User: The target is shikimate kinase from Thermus thermophilus, and the binder is a 64-residue minibinder.

Target sequence: MARLEVPRPATFVTLTGFMGVGKSRIGRELARALMLHFIDLDRYIERRTGISIPDIFRHLGEEAFRRMEKEAVRELVGKDYLVLSLGGGTFMDPESQKALLGRGPVVALWASPETILERAMRKPGERPLLQVENPLERIRTLLEARAPVYRKAHIHVSTDGRRVEEVVEEIVEKLWRHAEARGA

Starting binder: LKELIEIARQQAYIYAQLNVKLKGEIDSGNSENLEELKKALKIAREMIKFFFKVQDILEEIEAQ

This is the structural model for those sequences.
């Protein structure tokens, strides 16, 4: 409550981007820097359903997961003082996209396909969409398909070869510039 | 056999939706019936697991 009077560039910030770009780690550090709460959407869905993401996909299917995502976004846009990191496909849903773009600044994080693959290989069992024979080509194809949608975000930041603190500093700077442009 | 797998999947989904609603009621803090809501939540989670197991068995049969 006392923190509500501290100047901030925004009180609701969305992070989007492809899997493996560092949305959760960067989002957590951004939330600390802005003194906001942090939610990772995938972990939120798991907590609300009691079902792991892999089990949702395996047993209920992708369509069921996308419905759960949409409903979670509807609920969370009603909250305040939040940094929300999306799942890799969340921003693809037009209803969720419209709600999030209207709620506050949306930041897209970017990385090269090679960087995404390198980061994904650190936790190979946690990325079902990359459990294929040629994961680099899968990443390239999916990123190309999704890139036009990520470009609709208000703010864009590359994560290639950068430390989390450096990326967060750029996000904060761009959030202030975004807030000033809207106030002008 | 595919129809039976779909029935099991639909049941698991129904109980997943129930779980979400019960969790929401518990988290809202309107707790006159908190302990009974928690018992219902536990049952909903057990039913999800039950139908996942049914689905797994039927899919194993289909794969033969």
């Amino acid at each position: 409550m006392a923190r509500l009077e501290v100047p901030r560039p925004a009180t609701f910030v969305t992070l989007t981007g492809f899997m493996g770009v560092g949305k959760s780690r960067i989002g957590r550090e951004l939330a600390r820097a802005l003194m906001l709460h942090f939610i990772d959407l995938d972990r939120y869905i798991e907590r609300r359903t009691g079902i792991s993401i892999p089990d949702i996909f395996r047993h209920l299917g992708e369509e069921a997961f996308r419905r759960m995502e949409k409903e979670a976004v509807r609920e969370l846009v009603g909250k305040d003082y939040l940094v929300l990191s999306l799942g890799g496909g969340t921003f693809m849903d037009p209803e969720s996209q419209k709600a999030l773009l209207g709620r506050g600044p949306v930041v897209a994080l970017w990385a090269s396909p090679e960087t995404i693959l390198e980061r994904a290989m650190r936790k190979p069992g946690e990325r079902p969409l990359l459990q294929v024979e040629n994961p680099l080509e899968r990443i390239r194809t999916l990123l190309e398909a999704r890139a036009p949608v990520y470009r609709k975000a208000h703010i864009h930041v590359s994560t290639d070869g950068r430390r989390v603190e450096e990326v967060v500093e750029e996000i904060v700077e761009k959030l202030w510039r975004h807030a000033e442009a809207r106030g002008a | 056999l595919k129809e039976l797998i779909e029935i099991a999947r639909q049941q698991a989904y129904i109980y997943a939706q129930l779980n979400v609603k019960l969790k929401g009621e518990i988290d809202s803090g309107n707790s006159e019936n908190l302990e009974e809501l928690k018992k219902a939540l536990k049952i909903a989670r057990e039913m999800i697991k039950f139908f996942f197991k049914v689905q797994d068995i039927l899919e194993e049969i289909e794969a033969q």

Where do they meet?

Reply: On a mostly helical patch of the enzyme. The binder's first helix sets N19, V20 and K23 by target R48 and T49, and R9 and Y13 against target L60. Its second helix rests I48 and F52 on target I51, while Q55, D56 and E59 meet the target's R58 and H59. All structures and binding effects here come from a model, with no assay behind them.

User: With that design as the baseline, tell me whether the F52S+Q55E variant gains or loses affinity.

Reply: It is predicted to lose a great deal. In the baseline, binder F52 lies against target I51, H59 and L60, and binder Q55 hydrogen-bonds to the H59 backbone. The variant cannot be placed reliably, so its contacts are unknown. Losing the ring or the amide could each matter.

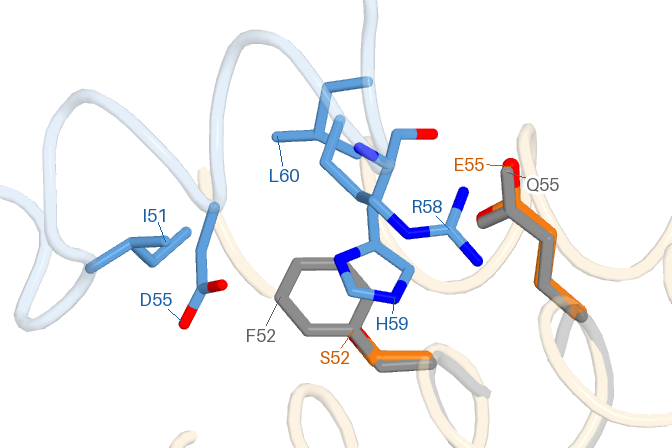
F52S+Q55E laid onto the baseline pose near target I51, H59 and L60, with old side chains gray, new ones orange and target residues blue. Dashes in these pictures mark polar contacts in a single prediction; a bond that most other predictions lack is treated as absent in the text.

User: Does R45V improve complementarity at the interface?

Reply: No, modelled binding worsens. Binder R45, on the second helix, only grazes target R47 and G50, and valine makes no lasting contact. Arginine's reach may be useful, though such faint contacts explain little.

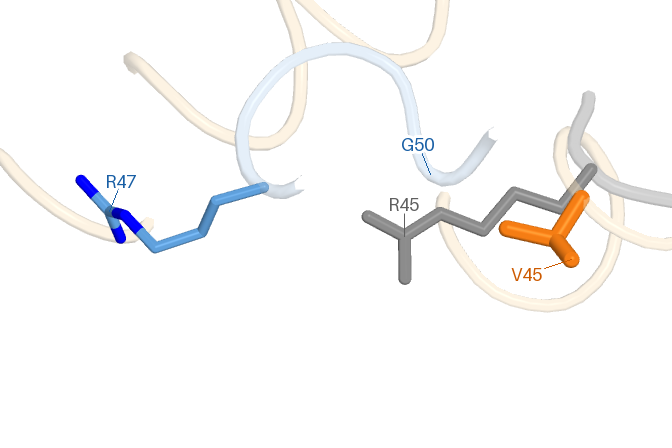
R45V beside target R47 and G50.

User: Does Y13W+F52V show enhanced affinity over the baseline?

Reply: No, predicted affinity is greatly diminished. Binder Y13 normally covers target L60, A64 and M68 and hydrogen-bonds to R67. With both aromatic residues around target L60 altered, no dependable pose emerges. Tryptophan may be too bulky or valine too short.

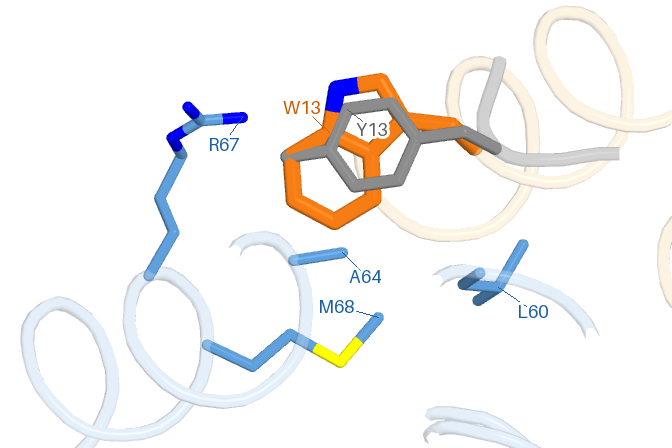
Y13W near target L60, A64, R67 and M68.

User: Quick q: does N19K+V20T+R45E+F52Y make it bind better?

Reply: No, it is expected to bind far worse. The swaps alter binder N19 and V20, which hold the target's R48 and T49 stretch, reverse a charge near target R47, and add a hydroxyl to the ring beside target I51 and L60. The variant's placement is uncertain, and no single swap can be blamed.

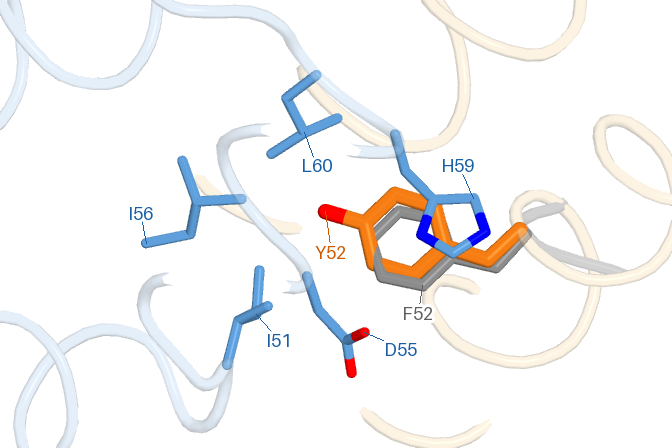
F52Y laid onto the baseline pose near target I51, H59 and L60.

User: Does V20W+G24S gain or lose affinity?

Reply: It gains substantially in the prediction and becomes the baseline. On the first helix, V20 reaches only target R48 and T49. Tryptophan also spreads over I45, M68, E71, A72 and E75, and hydrogen-bonds to E75. Binder S24, like the glycine, hardly touches the target, while binder D27 gains a salt bridge to target R48. The broad indole with its NH donor looks like the main cause, though the swaps come together.

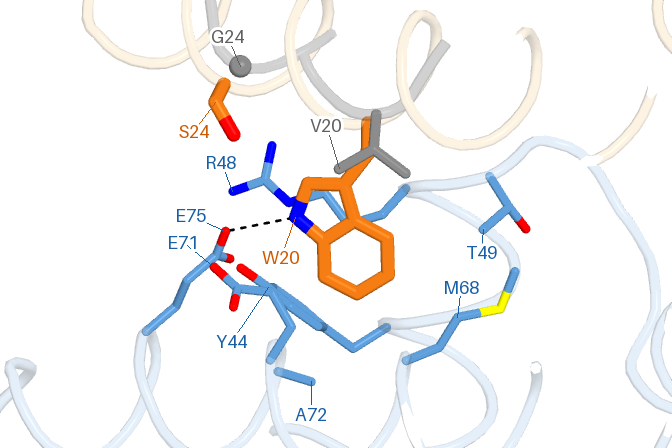
V20W+G24S near target R48, T49, M68, E71 and E75.

User: Does Y13F+K23H+F52M+D56L improve the fit?

Reply: No, computed binding worsens. Binder F13 keeps its packing but lacks the hydroxyl for target R67. Binder L56 gives up the salt bridge to target R58 and the hydrogen bond to H59, and binder M52 touches target D55 instead of L60. Binder H23 bonds to the target's R47 backbone, apparently too little to compensate.

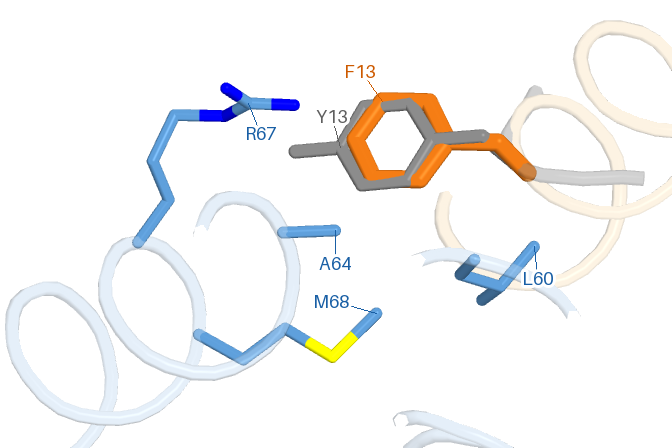
Y13F beside target L60, A64, R67 and M68.

User: Is affinity enhanced in the R9Y+Y13M variant?

Reply: No, it is predicted to be diminished. Binder Y9 still leans on target L60 but lacks arginine's hydrogen bond to the H59 backbone. Binder M13 keeps target L60 and A64 while losing M68 and R67. Nonpolar contact alone seems insufficient on this patch.

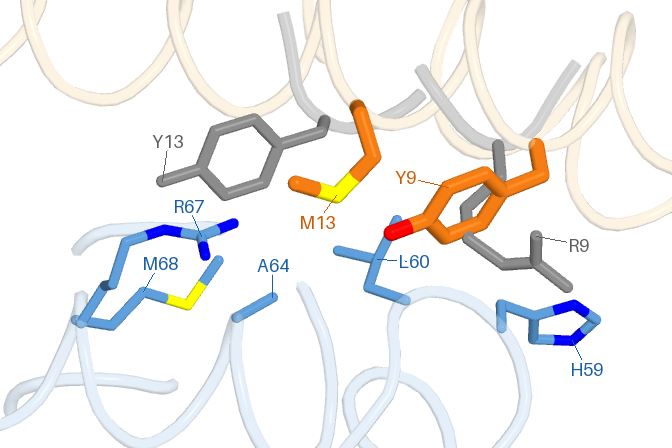
R9Y+Y13M near target H59, L60, A64, R67 and M68.

User: Does N19S+W20G+S24K+Q55M make it bind better?

Reply: No, it binds worse in the model. Glycine at binder position 20 keeps backbone bonds to target R48 but forfeits all the indole's packing, and binder M55 cannot hydrogen-bond to the target's H59 backbone. Those losses probably outweigh binder K24's new contact with target R48 and E75. Binder S19 preserves the asparagine's contacts.

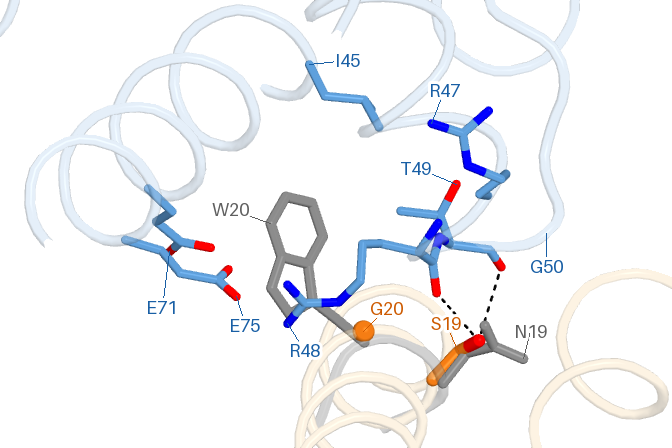
N19S+W20G near target I45, R48, T49, E71 and E75.

User: Tell me whether N19S+W20V gains or loses affinity.

Reply: Neither; predicted affinity is about unchanged, and the baseline stays. Binder V20 packs against only target R48 and T49, and S19 here lacks the hydrogen bonds to their backbone. Meanwhile binder R45 picks up bonds to the backbone of target R47 and R48, which may offset the losses.

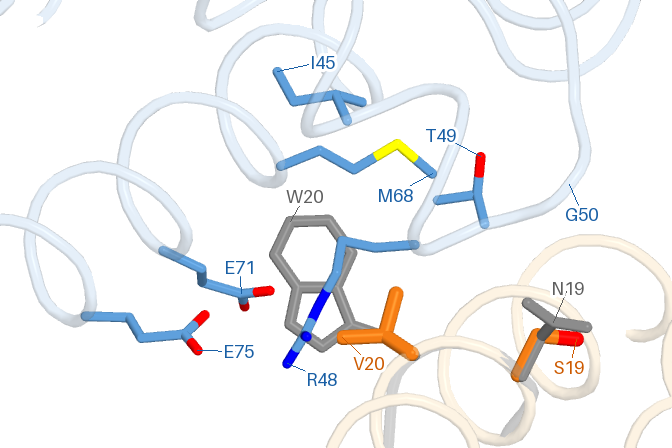
N19S+W20V near target R48, T49, M68 and E75.

User: Does Q55T improve complementarity?

Reply: No, modelled binding worsens sharply. Binder Q55 lies against target H59 and hydrogen-bonds to its backbone, whereas threonine holds no stable contact. It is polar too, but probably too short to span the gap. Farther off, binder K23 and D27 lose their bonds to target R48.

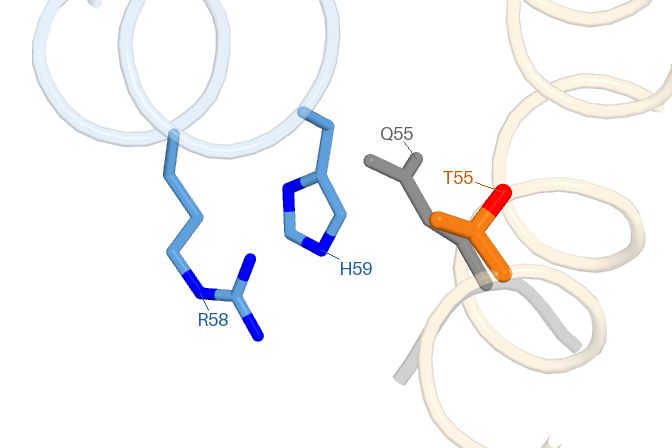
Q55T beside target R58 and H59.

User: Does N19S alone show enhanced affinity over the baseline?

Reply: Yes, predicted affinity is enhanced, and the swap is carried forward. Like asparagine, serine bonds to the backbone of target R48 and T49 and rests on T49. Binder R45 now reaches the target's R47 backbone and G50, perhaps because the smaller residue leaves room. Since N19S+W20V only breaks even, this also suggests tryptophan beats valine at position 20.

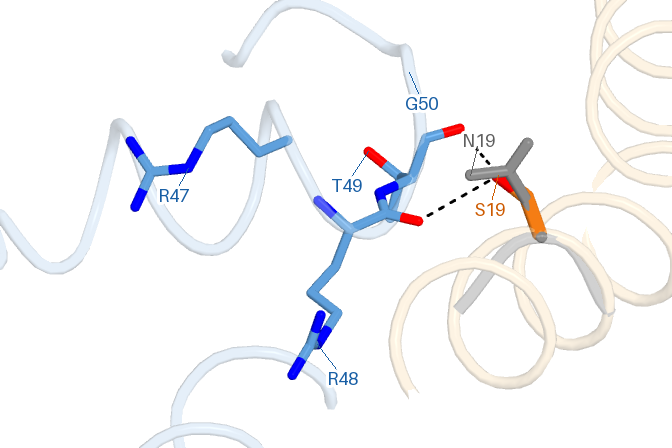
N19S beside target R47, R48, T49 and G50.

User: Quick q: does Q17E+K23Q+S24G+E46A make it bind better?

Reply: Yes, computed binding goes up, making this the baseline. Binder Q23 lies against target R47 and R48, where lysine meets only R48. Binder W20 gains a backbone bond to R48 but leaves target M68, and binder D27 loses its salt bridge. Binder positions 17 and 46 stay clear of the target, and 24 only brushes it. Removing a positive charge beside the target's arginines may help, but no swap is isolated.

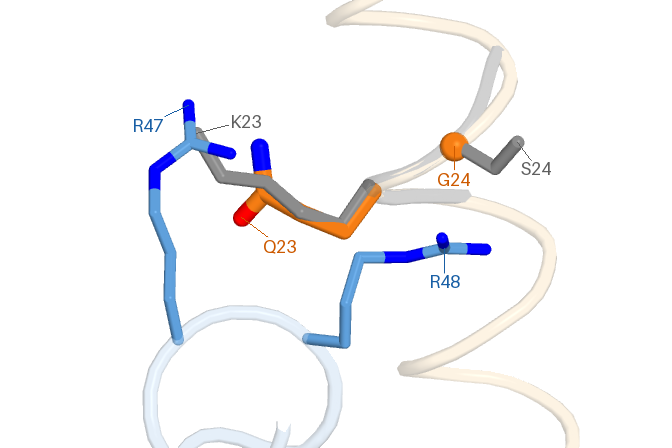
K23Q+S24G beside target R47 and R48.

User: Does F52L gain or lose affinity?

Reply: It is predicted to lose affinity. Leucine keeps target H59 but no longer touches I51 or L60. Being hydrophobic is apparently not enough, and the phenyl ring's breadth seems needed to bridge these residues.

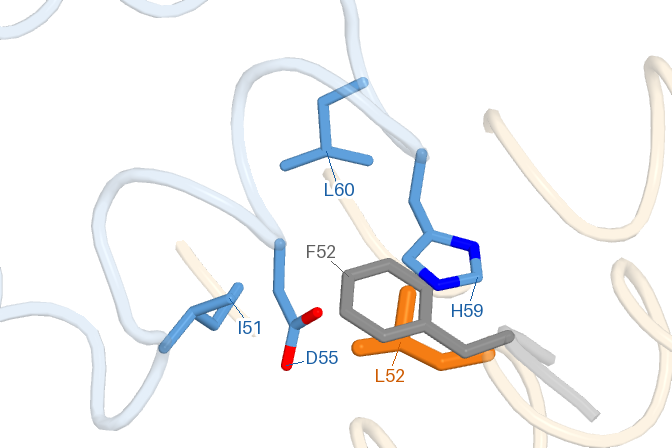
F52L near target I51, D55, H59 and L60.

User: Does I14N+S19T+W20A+I61L improve the interface?

Reply: No, expected binding is much worse. Binder A20 keeps only target R48, abandoning the surface that includes Y44, I45, E71 and E75. Binder T19 loses the bond to the R48 backbone, and binder R45 lets go of target R47 and G50. Binder positions 14 and 61 have no lasting target contact, though changes there could affect the fold.

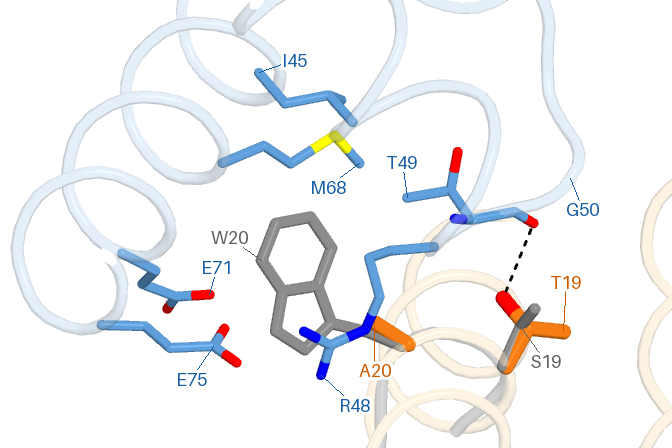
S19T+W20A near target I45, R48, T49, E71 and E75.

User: Does S19T+W20S+E32K+A44S show enhanced affinity?

Reply: No, modelled affinity is diminished. Binder S20 hydrogen-bonds to target R48 but cannot cover the indole's footprint. Binder T19 touches target T49 without the bonds to the backbone, and binder R45 again disengages. Binder K32, in the loop, and S44, on the second helix, sit off the interface, so positions 19 and 20 are the likelier causes.

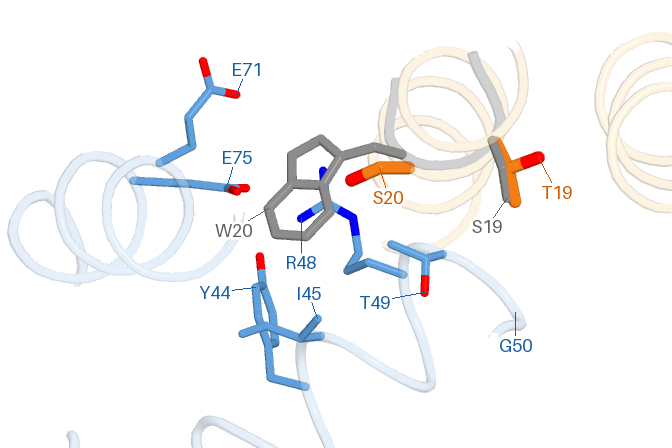
S19T+W20S near target Y44, R48, T49 and E75.

User: Does D56Y+E59Y make it bind better?

Reply: No, it is predicted to bind worse. Late in the second helix, D56 forms a salt bridge with target R58 and a hydrogen bond with H59, while binder E59 skims R58. Neither tyrosine settles on the target, suggesting that this basic edge prefers negative charge to bulk.

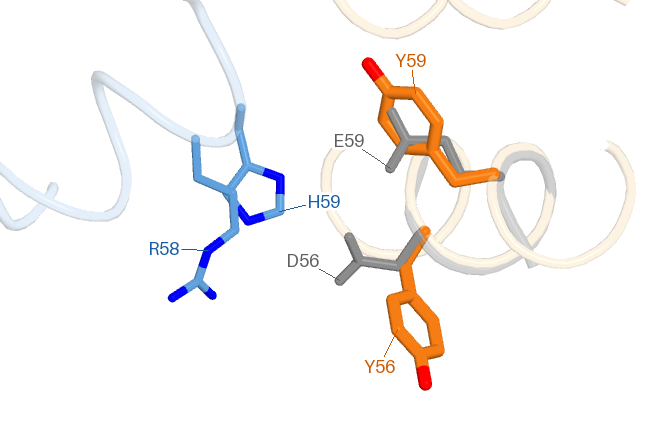
D56Y+E59Y beside target R58 and H59.

User: Tell me whether S19K+Q23F gains or loses affinity.

Reply: It loses heavily in the prediction. Binder K19 bonds to the backbone of target R47 and R48 instead of R48 and T49, while binder F23 touches the same residues as glutamine. Binder W20 loses a backbone bond to target R48, and binder D27 and R45 lose their links to target R47. A long, positive lysine may unsettle this arginine-rich stretch, though phenylalanine could contribute.

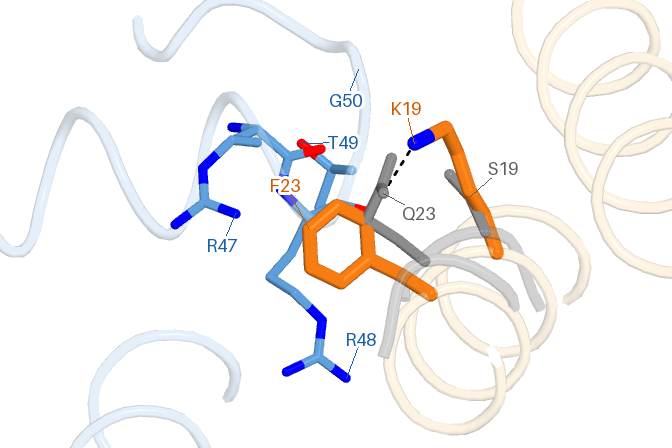
S19K+Q23F near target R47, R48, T49 and G50.

User: Does E17K improve complementarity?

Reply: No, computed binding is essentially unchanged, so E17 stays. Neither side chain at this first-helix position holds on to the target, which probably explains why reversing the charge matters so little.

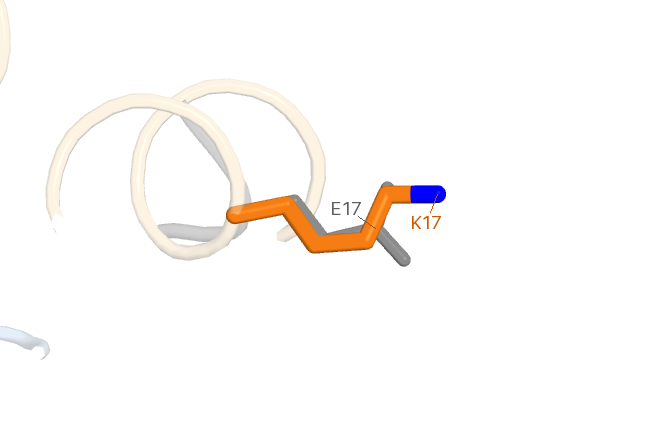
E17K, with no target residue close enough to be drawn.

User: Which design comes out best overall?

Reply: The one carrying Q17E+N19S+V20W+K23Q+E46A, with position 24 back at glycine. It is predicted to bind far better than the start, and its interface is modelled with confidence.

Final binder: LKELIEIARQQAYIYAELSWKLQGEIDSGNSENLEELKKALKIARAMIKFFFKVQDILEEIEAQ

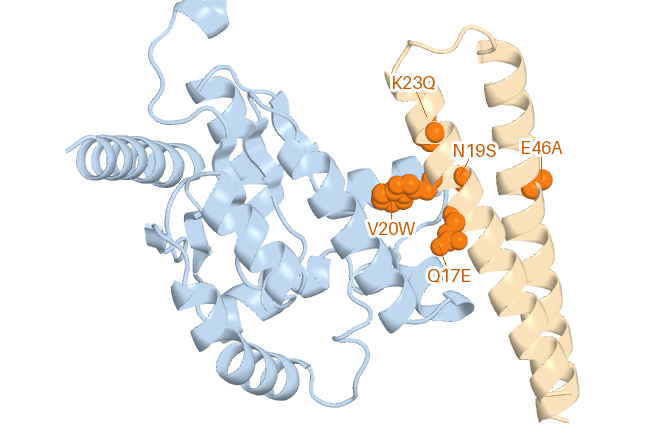
The final complex, with the target pale blue, the binder pale orange and side chains that differ from the start as orange spheres.

User: What does this target want from a binder?

Reply: On the binder's first helix, the predictions favor tryptophan at 20, covering the target from Y44 and I45 across to E75, and a small serine at 19, bonding to the backbone of target R48 and T49. Tyrosine at 13 offers packing around target L60 plus a hydroxyl for R67, with binder R9 alongside, and neutral glutamine at 23 sits by the target's arginines. Evidence for 9, 13 and 23 comes only from combined swaps.

On the second helix, they favor phenylalanine at 52 across target I51, H59 and L60, glutamine at 55 to reach the H59 backbone, and arginine at 45 for the target's R47 backbone. An acid at 56, facing target R58, also seems preferred.

They argue against shrinking binder residues 52 or 55 and, less directly, against very small residues at 20, lysine or threonine at 19, and trading the polar contacts of 13 and 56 for nonpolar bulk.